Q: A tryptophan lies among three phenylalanines on the strands of our target, a CSD domain-containing protein. Its partner is a 93-residue minibinder.

Target: MASGTVKWFNAEKGFGFIEQDGGGPDVFVHYSEIKGAGYRELHEGEHVTFDIGQGPKGPQAQNITRG

Starting binder: SEEEEKEKKKQIKLLKELKKKAEKEIKNPKSEKETKKIAKNIIKKAKEIAKKHKNAPAVLYVLDKLEKDDEDGLEKLKDLNNIIKILIKRYEQ

Folding the sequences together gives this model.
Amino acid sequence: MASGTVKWFNAEKGFGFIEQDGGGPDVFVHYSEIKGAGYRELHEGEHVTFDIGQGPKGPQAQNITRG
Amino acid sequence: SEEEEKEKKKQIKLLKELKKKAEKEIKNPKSEKETKKIAKNIIKKAKEIAKKHKNAPAVLYVLDKLEKDDEDGLEKLKDLNNIIKILIKRYEQ
Repeated sequence: MASGTVKWFNAEKGFGFIEQDGGGPDVFVHYSEIKGAGYRELHEGEHVTFDIGQGPKGPQAQNITRG
Repeated sequence: SEEEEKEKKKQIKLLKELKKKAEKEIKNPKSEKETKKIAKNIIKKAKEIAKKHKNAPAVLYVLDKLEKDDEDGLEKLKDLNNIIKILIKRYEQ
């Protein structure tokens, strides 16, 4: 379980990057990993929790929960 | 090594120059056609720099998607500005 702050997210394209709490590389996020009801988008500055998994483009955020 | 630090510093300088170009156009946009040309040029150069980094395949993917989408040139530049900031951080690590 990791946590971080959304650095940038493009809702039209459905992807972005999260800045990890405690340092490390920014982690790629795809909209399909956003949990919960409502719109599958993130906003810059939003705090999130997530798992880090391996994707075809390297590490990516999975099972993303707001808060 | 000293050679690796020199190359890293060079790439960061190039990325900062690209970011300044994007910011300048965002502040005072020209025609949509010219703005799209500027964005395409910056994306091409940023992709070349991203290819040189060992751990930037997600950044390269995002740049490729931005290059291929038919969207407003100004919006491309705004997204590109954020993506270049991410790439600069990768080089600084």

How do they meet?

A: The binder's third and fourth helices cover that aromatic patch: target Trp8, Phe15, Phe17 and Phe28. Salt bridges reach target Lys13, Glu19 and Asp26 around it. Every structure here is predicted, and every binding verdict is computed from those models, not measured.

Q: The starting binder is our current lead. Up, down or flat: binding after the mutations I83K and K89D?

A: Far down, in the prediction, with no reliable placement of the binder. In the lead, Ile83 rests on target Trp8, and Lys89 pairs with target Glu19 and Asp26. A charge in a greasy contact and an acid facing two acids could each be responsible.

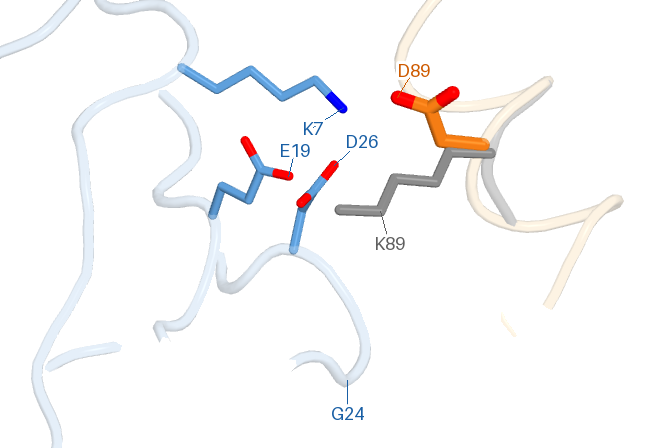
K89D laid onto the earlier pose, with the old side chain gray, the new one orange, and target Lys7, Glu19, Gly24 and Asp26 blue. Dashes in these pictures mark polar contacts in a single prediction; a bond that most other predictions lack is treated as absent in the text.

Q: How would you characterise the effect of L66F?

A: Neutral: predicted binding is about the same. Binder Leu66 only grazes target Lys13, whereas phenylalanine lies against Trp8, Lys13 and Phe15. The contacts don't explain why that brings no gain, and leucine stays.

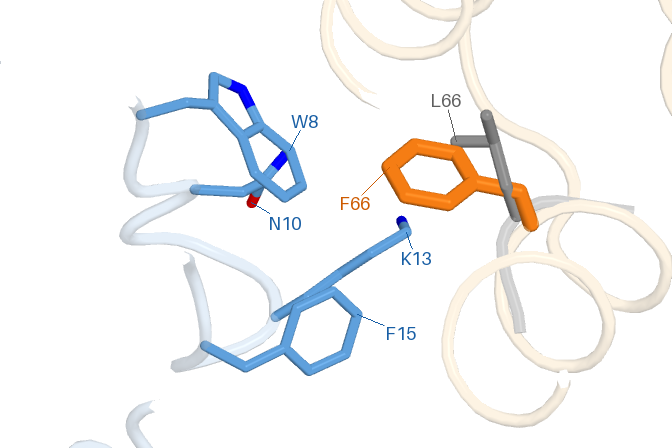
L66F beside target Trp8, Asn10, Lys13 and Phe15.

Q: What do E17A and Y61D do to the strength of the complex?

A: They are predicted to weaken it greatly, leaving no trustworthy pose. Binder Glu17 has no lasting target contact, but Tyr61 lies against target Phe15, Phe28 and Lys57. Trading that ring for a small acid beside two phenylalanines is the likelier cause.

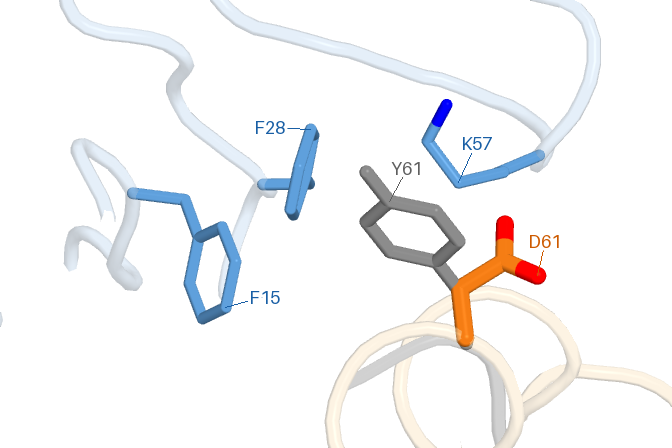
Y61D laid onto the earlier pose, with target Phe15, Phe28 and Lys57.

Q: True or false: P57E with L66K makes a weaker binder.

A: True, far weaker as modelled, and its position becomes uncertain. In the lead, Pro57 touches target Lys57 and Leu66 brushes target Lys13. A new lysine might repel Lys13, but this variant cannot separate the two mutations.

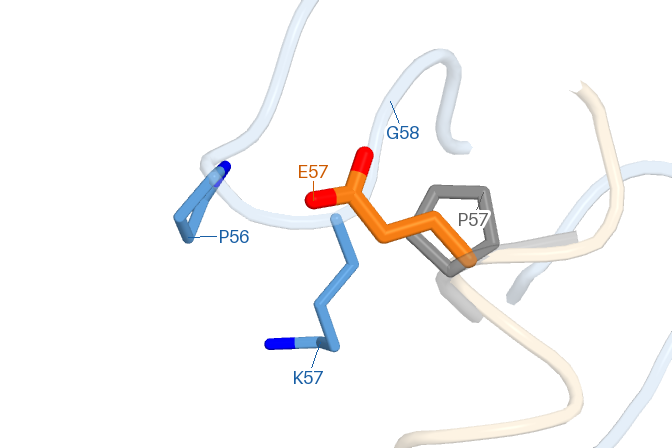
P57E laid onto the earlier pose, with target Pro56, Lys57 and Gly58.

Q: Give me a call on N41D: keep, cut or indifferent?

A: Indifferent; computed binding is flat. Binder position 41 sits on the second helix, where neither side chain steadily meets the target. The starting design remains the current lead.

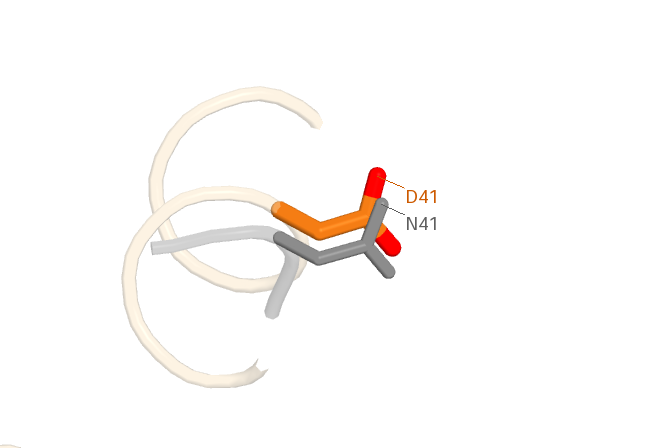
N41D, with no target residue near enough to draw.

Q: What happens to affinity with K65W and K89N?

A: Predicted affinity falls. Binder Lys65 touches target Phe15, and tryptophan adds Phe28 and His30, but binder Asn89 gives up the salt bridges to target Glu19 and Asp26. The binder also shifts, taking its Tyr61 off target Phe15 and breaking its Arg90 hydrogen bond to target Asp26. Lost charge pairing, added bulk or both may be responsible.

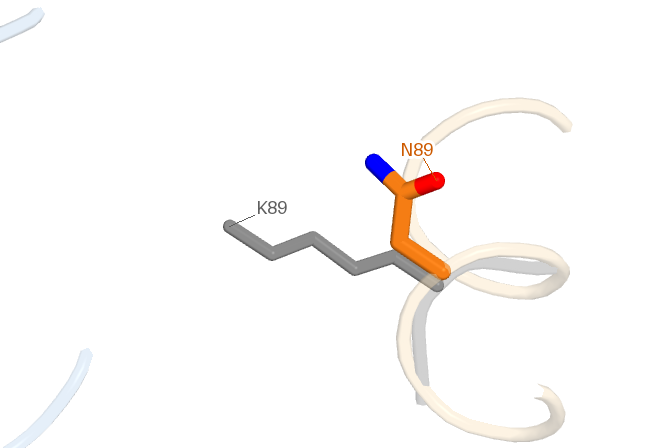
K89N, with the old binder laid onto the new pose and no target residue close enough to show.

Q: Is binding up, down or flat after V59I?

A: Up, by the prediction. Binder Val59, on the third helix, scarcely reaches target Phe17. Isoleucine settles against that ring, and binder Ile83 now meets it too. The extra carbon probably fills a small hydrophobic gap. This variant becomes the current lead.

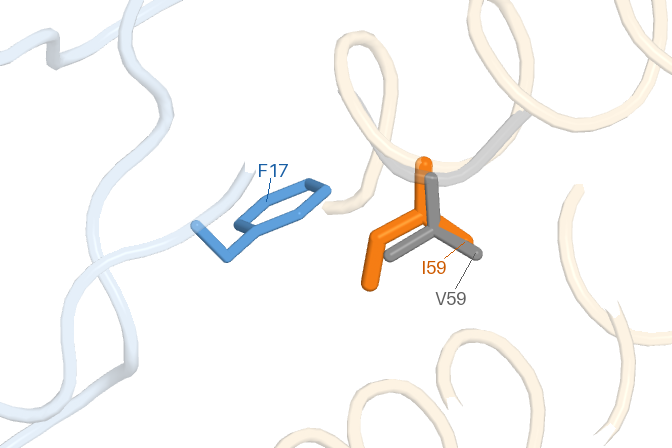
V59I beside target Phe17.

Q: Characterise the effect of P57S with N82A.

A: Favourable: modelled binding improves, and both join the lead. Binder residue 57 still touches target Lys57, and binder residue 82 still touches target Trp8, so the contacts don't explain the gain. Alanine generally suits a helix better than asparagine, but neither mutation can be credited alone.

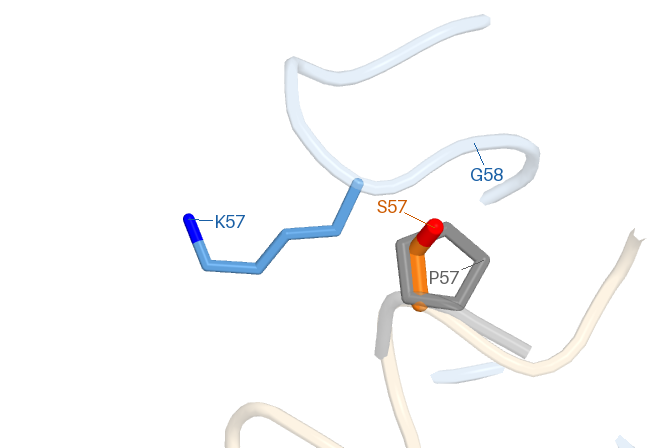
P57S beside target Lys57 and Gly58.

Q: What do E71Q and I86M do to the complex's strength?

A: They weaken it sharply in the prediction. Binder Ile86 spans target Lys7, Phe17 and Asp26, while methionine retains only Phe17. At binder position 71, the salt bridge to target Lys13 becomes a hydrogen bond. Other contacts go too, including binder Ile83 against target Phe17. Both the branched shape and the charge may matter.

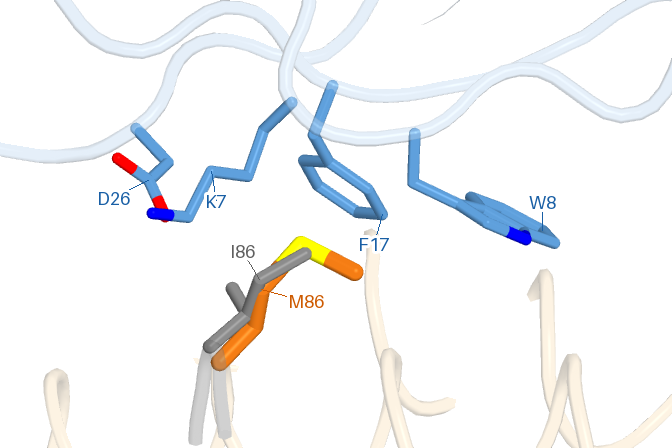
I86M among target Lys7, Trp8, Phe17 and Asp26.

Q: True or false: E71D with D79A weakens binding.

A: True, it is expected to be weaker. Binder Asp79 hydrogen-bonds to target Trp8 and Asn10; alanine still touches Trp8 but makes neither bond. Binder Asp71 keeps the bridge to target Lys13, though it lies near the like charge of Glu12. The missing hydrogen bonds are a plausible cause, and the shorter acid may contribute.

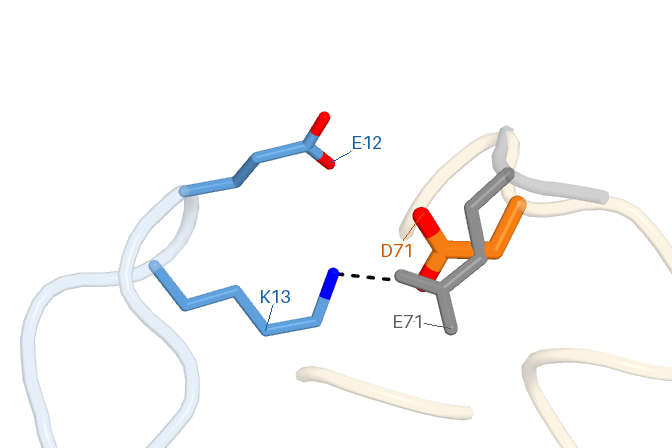
E71D beside target Glu12 and Lys13.

Q: Keep, cut or indifferent on S57A with I86F?

A: Cut; predicted binding is much worse. Binder Ala57 hardly reaches target Lys57, which serine touches, and binder Phe86 exchanges target Asp26 for Trp8. The pose moves, pulling binder Ala58 and Val62 off target Phe17, and binder Tyr61 off target Phe15. The ring may be too bulky for isoleucine's place.

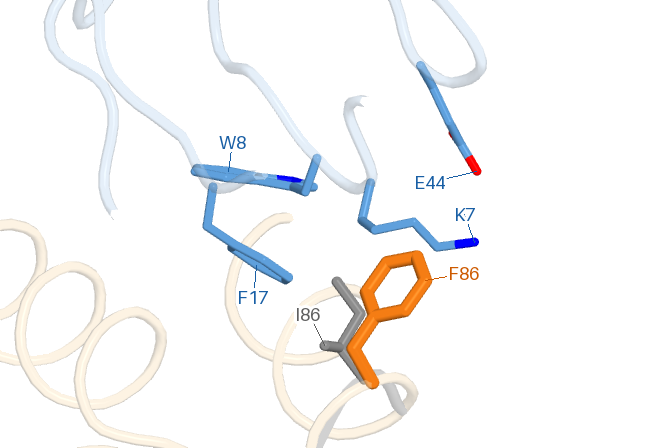
I86F, with the old binder laid onto the new pose, near target Lys7, Trp8, Phe17 and Glu44.

Q: What happens to affinity when A58W and K65R are introduced?

A: Computed affinity rises, and both enter the current lead. Binder Ala58 touches target Phe17 and Phe28. Tryptophan keeps those, extends to the target loop at Pro56, Lys57 and Gly58, and hydrogen-bonds to the backbone of Gly58 and Pro59. Binder Arg65 stays on target Phe15, as lysine does, but sits near the positive Lys13. The contacts point toward the tryptophan, though the pair leaves the credit open.

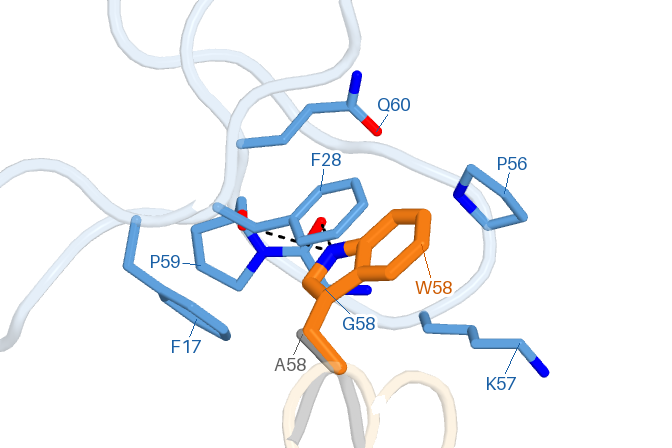
A58W with target Phe17, Phe28 and Pro56 through Gln60.

Q: Up, down or flat after Y61Q and D69K?

A: Steeply down, as predicted, with no dependable arrangement of the chains. Glutamine removes the binder ring that meets target Phe15, Phe28 and Lys57, while D69K reverses a charge paired with target Lys13. Either could hurt, although this echoes the earlier variant lacking binder Tyr61.

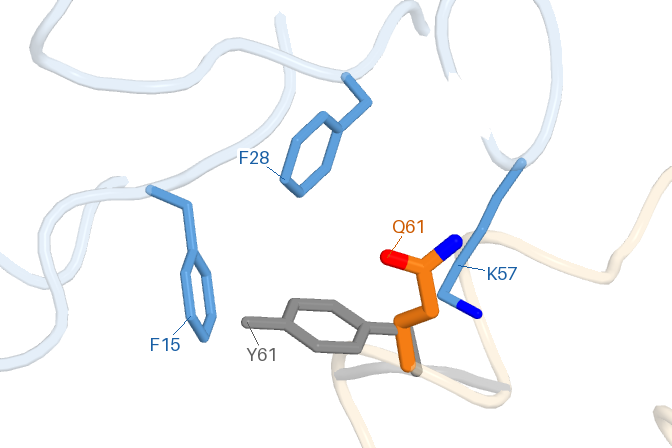
Y61Q laid onto the earlier pose, with target Phe15, Phe28 and Lys57.

Q: How would you characterise W58S?

A: Unfavourable: modelled binding suffers. Serine still touches target Phe17 and Phe28, and its backbone bonds to that of target Lys57, but the loop packing and the bonds to target Gly58 and Pro59 disappear. With binder Arg65 unchanged, this isolates an advantage of tryptophan over serine, probably its reach.

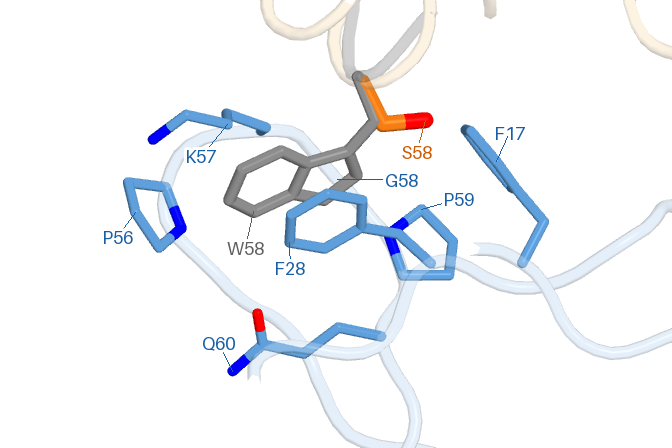
W58S with target Phe17, Phe28 and Pro56 through Gln60.

Q: What do E71D and R90W do to the strength of the complex?

A: They weaken it, in the model. Binder Arg90 rests on target Pro25 and hydrogen-bonds to the Asp26 backbone; tryptophan abandons both for Phe17. Binder Lys89 also loses its bond to target Gly24. Binder Asp71 has the same partners as Glu71 in this lead, which casts suspicion on R90W, but both variants carrying E71D fare worse.

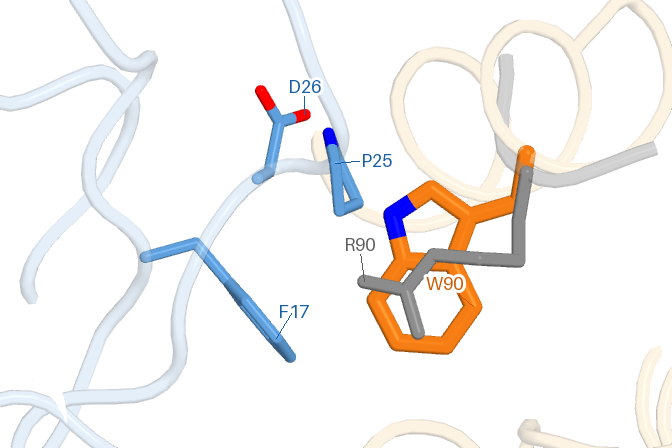
R90W beside target Phe17, Pro25 and Asp26.

Q: True or false: K16E with R90Y makes a weaker binder.

A: False; predicted binding barely shifts, and neither is adopted. Binder position 16 has no steady target contact either way. Tyrosine preserves arginine's contact with target Pro25 and its bond to the Asp26 backbone, which may be why it is tolerated. Elsewhere, binder Gln93 gains packing against target Gly24, while losses include binder Trp58 against target Phe17 and, again, the bond from binder Lys89 to target Gly24.

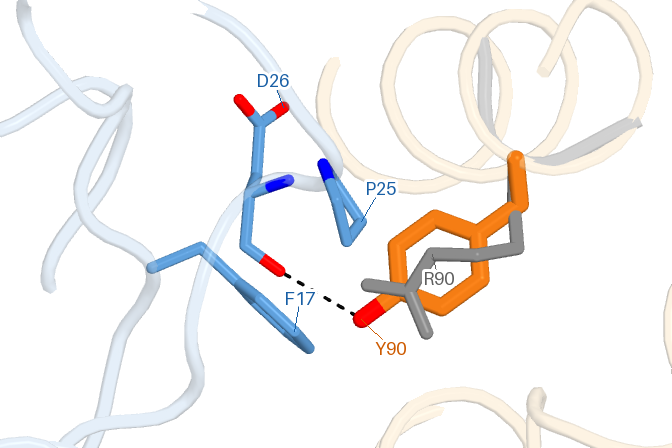
R90Y beside target Phe17, Pro25 and Asp26.

Q: Which design comes out best overall?

A: The one carrying P57S, A58W, V59I, K65R and N82A. It is predicted to bind far better than the start, with a confidently modelled interface.

Its sequence: SEEEEKEKKKQIKLLKELKKKAEKEIKNPKSEKETKKIAKNIIKKAKEIAKKHKNASWILYVLDRLEKDDEDGLEKLKDLNAIIKILIKRYEQ

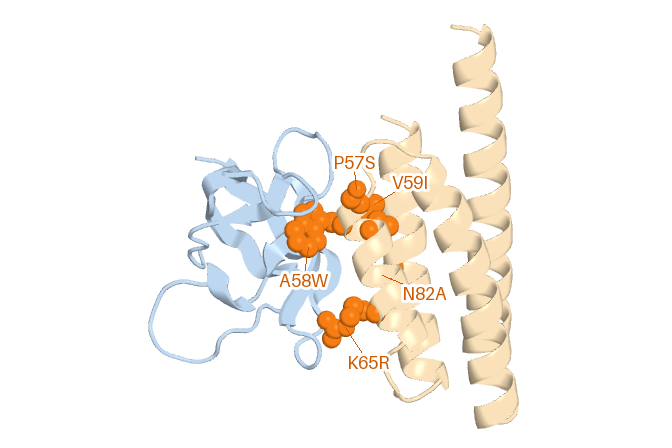
The whole final complex, with the target pale blue, the binder pale orange and side chains that differ from the start as orange spheres.

Q: So what does this target want from a binder?

A: The predictions favour close hydrophobic cover of its aromatic patch. On the binder's third helix, that means Trp58 reaching the neighbouring target loop, Ile59 against target Phe17, and Tyr61 and Val62 across the rings. On the fourth, it means branched Ile83 and Ile86. Single mutations support the choices at 58 and 59; the rest is inferred from paired mutations or contacts.

Around the rim, they favour matched polar groups: binder Asp69 and Glu71 for target Lys13, binder Asp79 for target Trp8 and Asn10, binder Lys89 for target Glu19 and Asp26, and a donor at binder position 90 that reaches the target's Asp26 backbone.

They disfavour variants that put charges in place of the hydrophobic contacts, remove those polar partners, or swap binder Ile86 for methionine or phenylalanine. A larger side chain that touches more of the patch, like binder Phe66, does not by itself promise better predicted binding.